Nanobody mutations at the surface of an InsJ-like helix-turn-helix domain

The binder covers a surface formed by the target's N-terminal segment, a short glycine-serine-serine loop with its flanking helix ends, and one face of a further helix. The target is an insertion element IS150 protein InsJ-like helix-turn-helix domain-containing protein from Alphaproteobacteria, and the binder is a 124-residue nanobody.

Target sequence: MPIALRTDFDADSCRAAARRSKDGPQARRLLALAAIYEGSSRGEAARIGGVTIQIVRDWVVKFNAQGPDGLMCVAAVPNWRRRDCI

Starting binder sequence: EVQLVESGGGVVQPGRSLRLSCAASGFTISKSLMHWVRQAPGKGLEWIGSIYTGGDTDYNPSLKSLVTISRDDSTNTLYLQMNSLRAEDTAIYYCARSPTGYYYTDYLAAIDSWGKGTLVTVSS

Here is the predicted structure of the unmutated complex.
């Protein structure tokens, strides 16, 4: 089943949030989601994010739950999320 | 009102090529995800391929060498070029649309608009 992105954001608001971000990984993730909002493939979004399509899916889930804050780089456990912080 | 009208179907000999058209109205095809889908007699729906808003395409791997999807934004028309047609390509061919704003894992589950279909019969 496809995952709807939350409708209180769009590509432009994601790009605006990326420009304001002081967290480089968060900014890159927001740009990947902007691409999804505009109808780019999940492969294109993964390329923008420098990750796999599964990781982009995880970003969509976190963004739907927490907005831009859900995409911040956090060290929740050793090494299992290290690629997301780069 | 969103409408999708396919044309170009008919009876064609094996080994020949055929180009299907899909005239879209009520929306701009370059702002949507557009698909070609077919259904052979007695079979389920088979995704052929998609064209994304930026113009990139993605194809069913089993059909990739035989089909090409394109669009003409000035006429709001989607195209499917099929080459080297075989009897198993006999099917109703549908033009379809999906909205933007989704992370898609399966294109068939997210189609919000379907054309009426055009029948292609590959027969000698």
């Amino acid at each position: 089943m496809p995952i709807a992105l939350r409708t209180d954001f769009d590509a432009d608001s994601c790009r605006a949030a990326a420009r304001r971000s002081k967290d480089g990984p968060q900014a890159r993730r927001l740009l990947a989601l902007a691409a999804i909002y505009e109808g780019s493939s999940r492969g294109e979004a993964a390329r923008i994010g420098g990750v796999t399509i599964q990781i982009v899916r995880d970003w969509v889930v976190k963004f739907n739950a927490q907005g831009p804050d859900g995409l911040m780089c956090v060290a929740a456990v050793p090494n299992w999320r290290r690629r997301d912080c780069i | 009102e969103v409408q999708l009208v396919e044309s170009g179907g008919g009876v064609v000999q094996p080994g020949r090529s055929l180009r299907l058209s899909c005239a879209a109205s009520g929306f701009t095809i370059s702002k949507s995800l557009m698909h070609w889908v077919r259904q052979a007699p007695g079979k389920g729906l088979e995704w052929i391929g998609s064209i994304y808003t930026g113009g990139d395409t993605d194809y069913n791997p089993s059909l990739k060498s035989l089909v090409t999807i394109s669009r003409d934004d000035s006429t709001n028309t989607l195209y499917l070029q099929m080459n080297s047609l075989r009897a198993e390509d006999t099917a109703i061919y549908y033009c379809a649309r999906s909205p933007t704003g989704y992370y898609y894992t399966d294109y068939l589950a997210a189609i919000d608009s379907w054309g009426k279909g055009t029948l292609v019969t590959v027969s000698s």

All structures and binding changes are computed predictions rather than measurements. Residues are numbered sequentially along each chain, without an antibody numbering scheme. Every mutation is in the binder, and each design is built on and compared with the baseline, the best design up to that point.

Once D56E, S98D and Y102A are made, the binder is predicted to grip the target far more loosely than the starting baseline. Alanine removes a CDR3 ring that lies against target P2, I3 and A4. Position 56 stays acidic near target E44, and S98 has no stable contact to lose. The design has no reliable pose, so lost ring packing is only a possible cause.

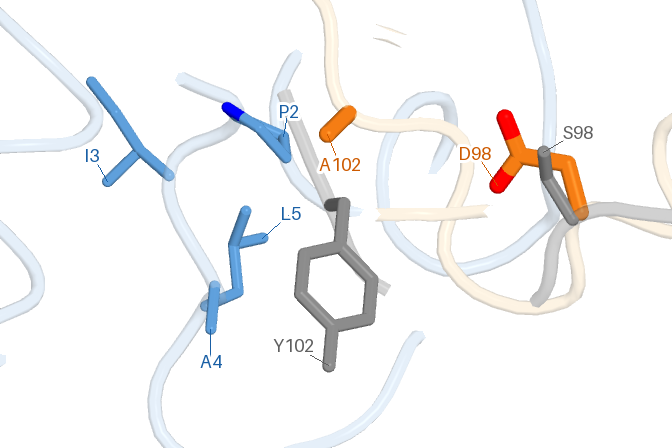
Y102A and S98D, overlaid on the baseline pose near target P2, I3, A4 and L5, with old side chains gray, new ones orange and target residues blue. Throughout, dashed lines are the polar contacts of just the one model drawn; some don't hold up in repeat predictions, and the text doesn't count them.

The predicted consequence of L33P, Y52N and Y102E is greatly weakened binding. In the baseline, L33 in CDR1 rests on target G39, Y52 in CDR2 on target S40 and S41, and Y102 on the N-terminal segment. Contacts in all three loops change together, and no dependable pose remains to separate their effects.

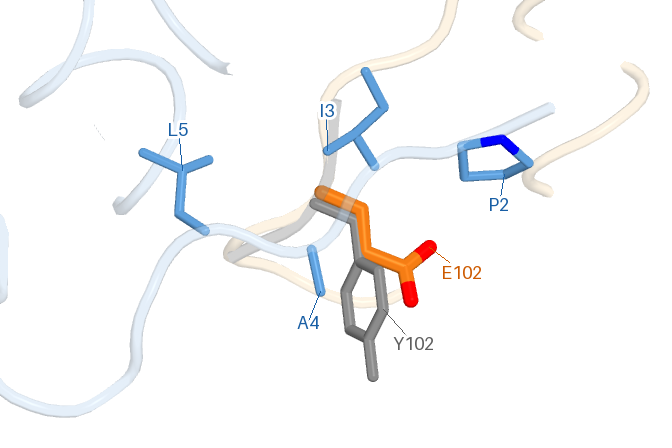
Y102E beside target P2, I3, A4 and L5.

Combining T100P, Y102A and T105D renders the binder far less potent at binding in the model. T100 originally hydrogen-bonds to the backbone of target Y37 and lies against E38 and G39, while T105 grazes target M1 and R42. The new contacts are uncertain, but the loss of the Y102 ring is shared with both preceding designs and may be responsible.

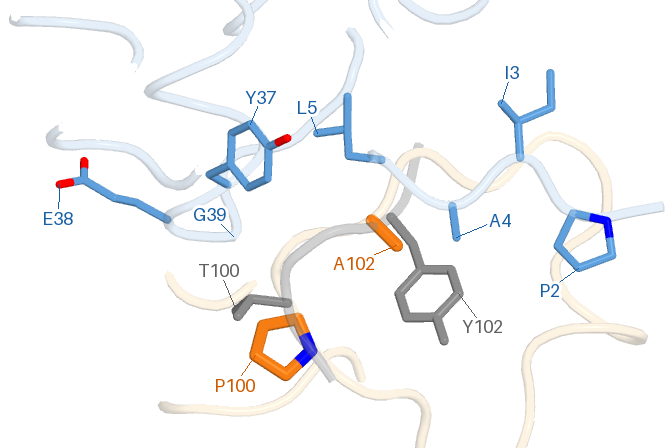
Y102A and T100P with target P2 to L5 and Y37 to G39.

In silico, A110G should raise affinity for the target. The alanine has no persistent contact and the glycine only brushes target P2, so direct contacts do not explain the gain. Glycine permits more backbone conformations and may help CDR3 settle against the surface. A110G enters the baseline.

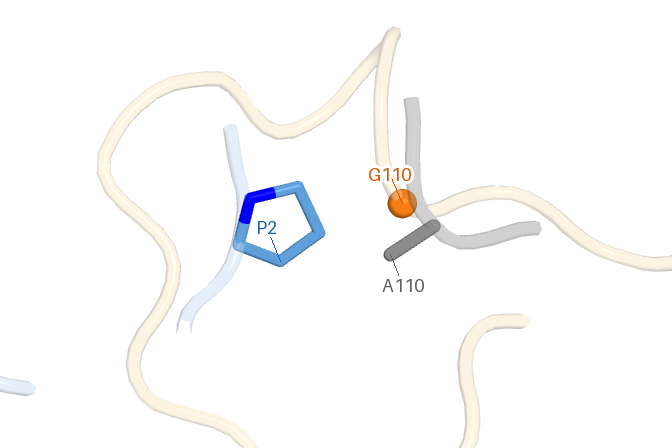
A110G near target P2.

For G101Y, Y102W and Y103A, the prediction is much worse binding, with no clear placement on the target. Binder G101 and Y103 normally make backbone-to-backbone hydrogen bonds with target L5 and I3, respectively. Y103 also sits against target I3, I36, R42, V56, R57 and V60 and hydrogen-bonds to the I53 backbone. Alanine cannot fill that space, and a tyrosine at 101 may crowd the paired backbones.

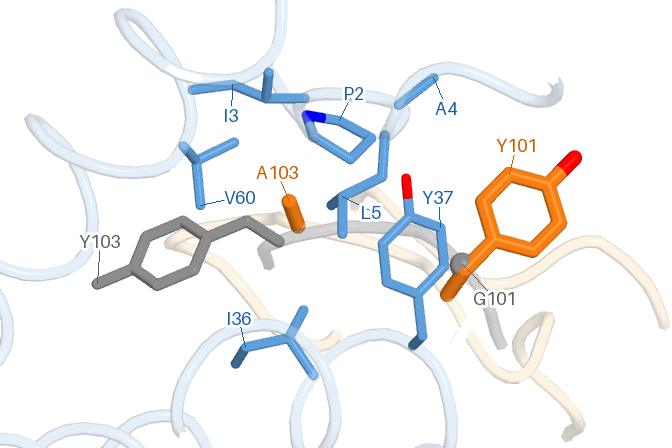
Y103A and G101Y, overlaid on the baseline pose with target P2 to L5, I36, Y37 and V60.

With G101E, T105Q and A109W included, the binder is expected to fall far short of the baseline. T105 and A109 make only glancing contacts, the latter with target P2, whereas G101 bonds to target L5. All three side chains grow, which suggests crowding, although the pose is too uncertain to locate a clash.

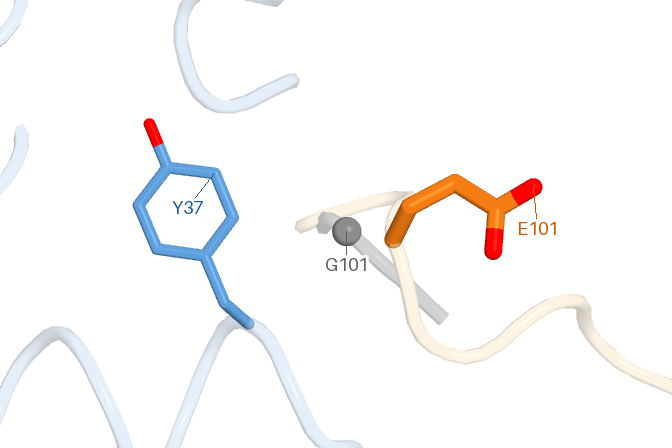
G101E, overlaid on the baseline pose beside target Y37.

Once L33D, P99L and T100G are made, the modelled grip is far looser than the baseline's, and no convincing pose emerges. Aspartate puts a charge where leucine meets target G39, and glycine removes a side chain lying against target E38 and G39. P99 makes no lasting contact, but replacing its rigid ring could reshape CDR3.

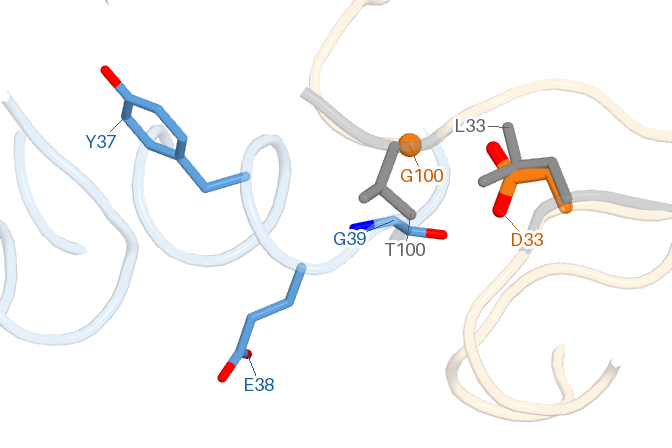
T100G and L33D, overlaid on the baseline pose with target Y37, E38 and G39.

The computed consequence of Y102W alone is essentially preserved binding. Tryptophan covers target P2, I3 and A4 just as tyrosine does, suggesting that either broad aromatic face suits this stretch. The earlier loss with G101Y, Y102W and Y103A therefore probably stems from position 101, position 103 or both. The baseline keeps Y102.

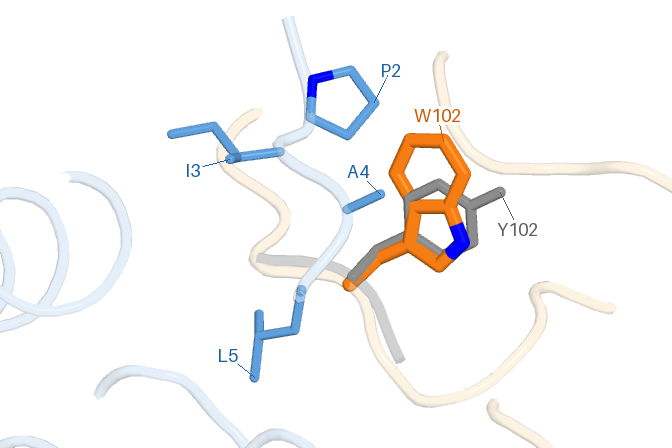
Y102W beside target P2, I3, A4 and L5.

Together, G101K, Y104L and G110N are predicted to make the nanobody a far less potent binder. They replace the glycine bonded to target L5, a ring resting on target P2, and the glycine already favored at 110. Without a trustworthy pose, the loss cannot be assigned to any one of them.

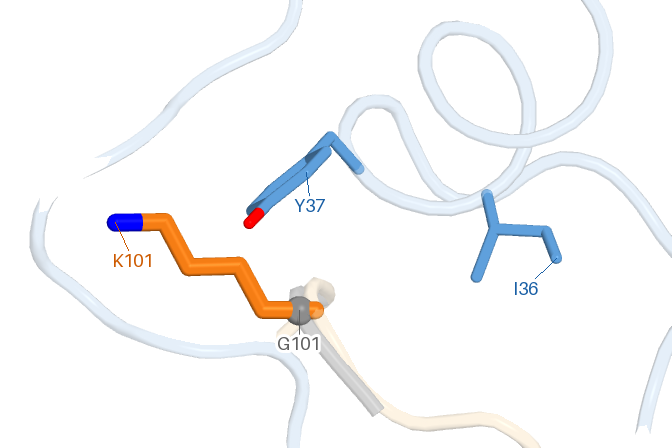
G101K near target I36 and Y37.

In silico, Y52S, G101Q and Y103V should lower affinity sharply. Serine offers less surface to target S40 and S41, and glutamine adds bulk where the backbones meet. Valine is hydrophobic, but it lacks the reach and hydroxyl of the tyrosine lodged beside target V56, R57 and V60. These are inferences from the baseline, since the new arrangement is unresolved.

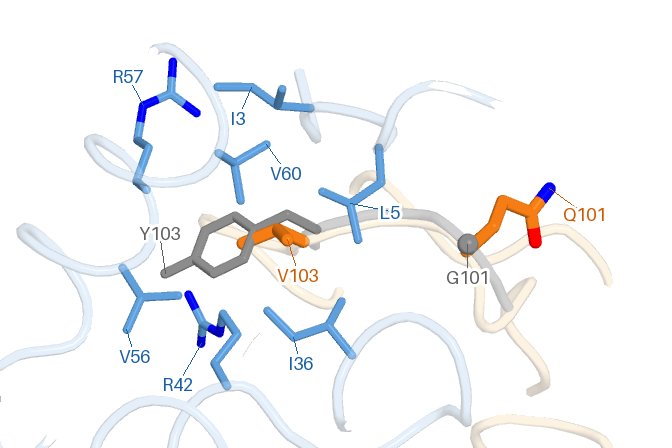
Y103V and G101Q with target I3, L5, I36, R42, V56, R57 and V60.

For Y52K, G101V and Y102R, much worse binding is expected, and the binder finds no definite position. Flexible, positively charged side chains replace the rings on target S40 and S41 and on target P2 to A4. Branched valine may also hinder the close approach that lets binder G101 bond to target L5.

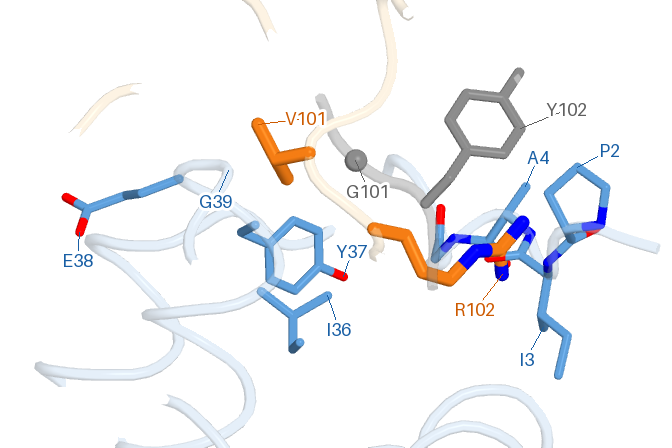
Y102R and G101V, overlaid on the baseline pose with target P2 to L5 and I36 to G39.

Carrying Y52L, G101E and D106L, the binder is predicted to underperform the baseline by a wide margin. D106 has no regular target partner, while Y52 contacts the two loop serines. The pose becomes unreliable even with Y102 and Y103 intact, which adds to the suspicion that position 101 has little room for a side chain.

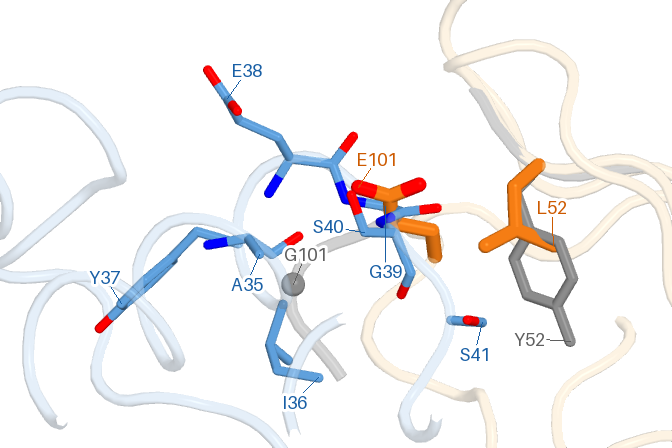
G101E and Y52L, overlaid on the baseline pose with target A35 to S41.

Once G101P, Y102L and Y103F are made, the binder is expected to hold the target far more loosely. Proline lacks a backbone NH and could disrupt the pairing with target L5. Leucine removes the aromatic face at 102, and phenylalanine lacks the hydroxyl that presumably bonds to target I53. No firm pose is available to distinguish these explanations.

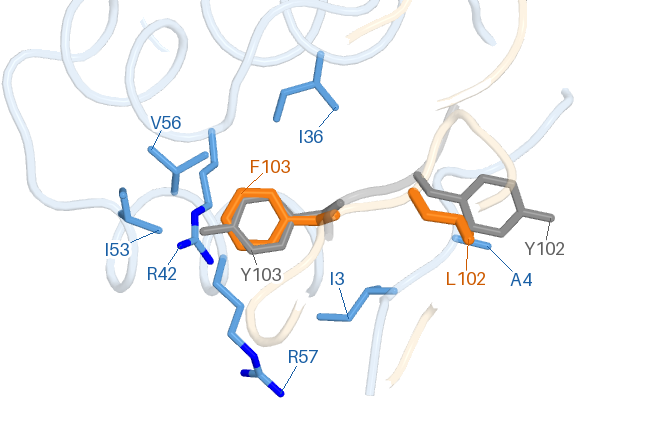
Y103F and Y102L with target I3, A4, I36, R42, I53, V56 and R57.

The predicted consequence of Y52G, T100P and T105D is strengthened binding. Where T105 only skims the target, D105 forms a salt bridge with target R57 and a main-chain hydrogen bond to target R42. G52 and P100 touch the region around the short loop more lightly than their predecessors. Binder D56 gains contact with target S40 and a hydrogen bond to the S41 backbone, perhaps because removing Y52 makes room. Binder L33 moves from target G39 to S41, and Y103 loses contact with target I36.

All three mutations enter the baseline, though none is isolated as the cause. Their tolerance here also points to Y102A as the likelier problem in the earlier design containing T100P and T105D.

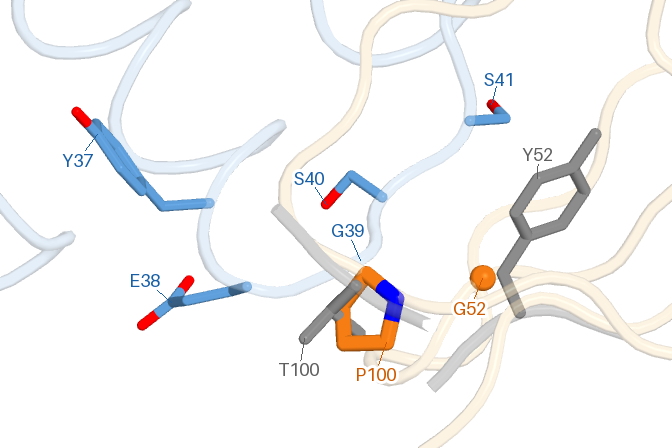
T100P and Y52G with target Y37 to S41.

Adding S32Y, Y104E and D105T renders the binder more potent at binding in the model. The salt bridge to target R57 passes from position 105 to E104, which keeps the contact that Y104 makes with target P2. The restored T105 lies against target I53 and R57, and both positions give up their main-chain bonds to target R42. Binder L33 returns to target G39, Y103 trades packing against target I3 for I36, and D58 no longer rests on target S41.

Glutamate at 104 may serve the arginine while freeing 105 to meet the nonpolar I53. Position 32 has no stable contact before or after, so its contribution is unclear. All three mutations are carried forward.

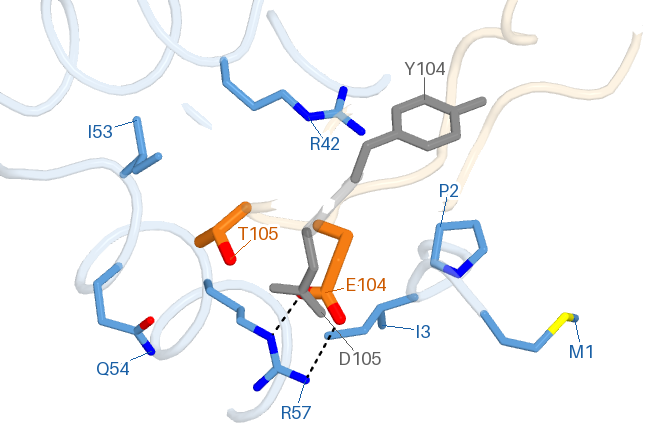
D105T and Y104E with target M1 to I3, R42, I53, Q54 and R57.

In silico, D58G, G101M and Y102F should lower affinity greatly, leaving no well-defined pose. In this baseline, D58 hydrogen-bonds to the backbone of target G43, and G101 pairs with the backbones of both target L5 and I36. Phenylalanine keeps a ring at 102, so the added bulk at 101 and the missing aspartate are the more plausible causes.

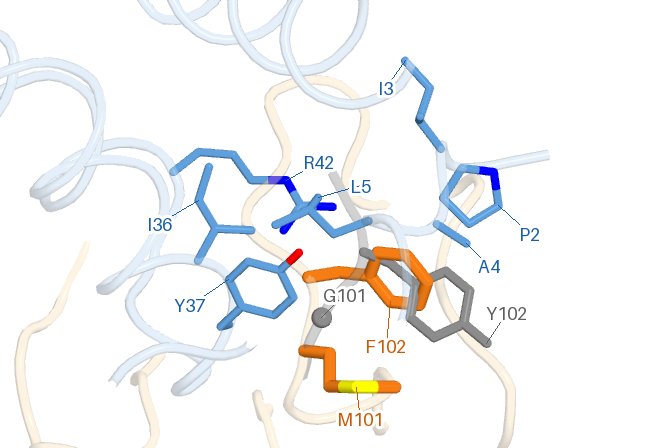
Y102F and G101M, overlaid on the baseline pose with target P2 to L5, I36, Y37 and R42.

For D56P, Y102L and G110A, the prediction is much worse binding in a shifted pose. P56 lies against target E38, G39 and S40 but loses the aspartate's hydrogen bonds to target S41. L102 merely grazes target I3, A4 and I36 in place of the tyrosine's packing, and A110 loses the light touch on target P2. New backbone bonds from binder T53 and G54 to target E38 replace the earlier T53 bonds and apparently do not compensate. The baseline is unchanged.

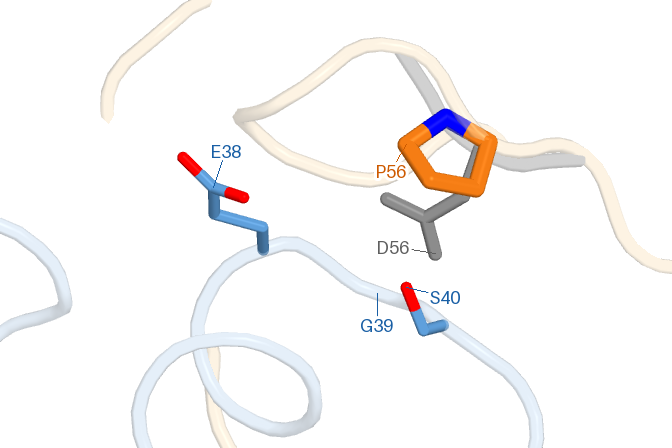
D56P near target E38, G39 and S40, with the baseline binder overlaid on the new pose.

The best design overall carries S32Y, Y52G, T100P, Y104E and A110G, with position 105 back at its original threonine. It is predicted to bind far better than the start, and its interface is modelled with confidence.

Final binder sequence: EVQLVESGGGVVQPGRSLRLSCAASGFTISKYLMHWVRQAPGKGLEWIGSIGTGGDTDYNPSLKSLVTISRDDSTNTLYLQMNSLRAEDTAIYYCARSPPGYYETDYLAGIDSWGKGTLVTVSS

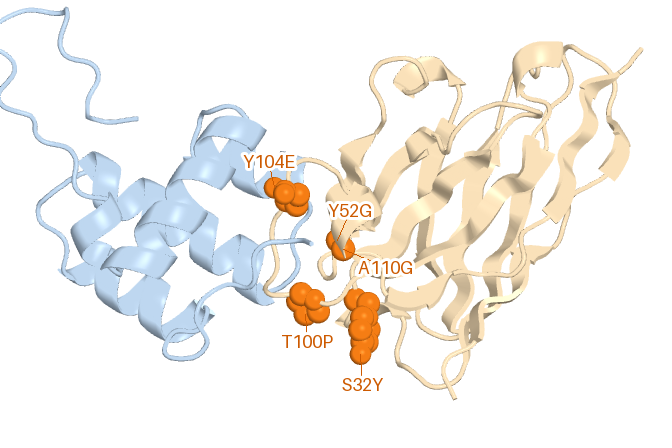
The final complex, with the target pale blue, the binder pale orange and the side chains that differ from the start as orange spheres.

Against this target, the predictions favor a CDR3 that pairs its backbone with the N-terminal segment. That means glycine at 101 next to target L5 and I36, tyrosine or tryptophan at 102 over target P2 to A4, and tyrosine at 103 among target I36, R42, V56, R57 and V60. They also favor an acidic partner for target R57, with E104 beside T105 in the best combination tried, and glycine at 110, the only gain traced to a single mutation. Around the short target loop, binder L33 supplies packing and T53, D56 and D58 supply hydrogen bonds, while position 52 needs no large ring.

The predictions disfavor adding a side chain at 101, removing the ring at 102 and replacing the tyrosine at 103. Each of these changes appears only alongside other mutations, so the cautions rest on a recurring pattern rather than on isolated tests.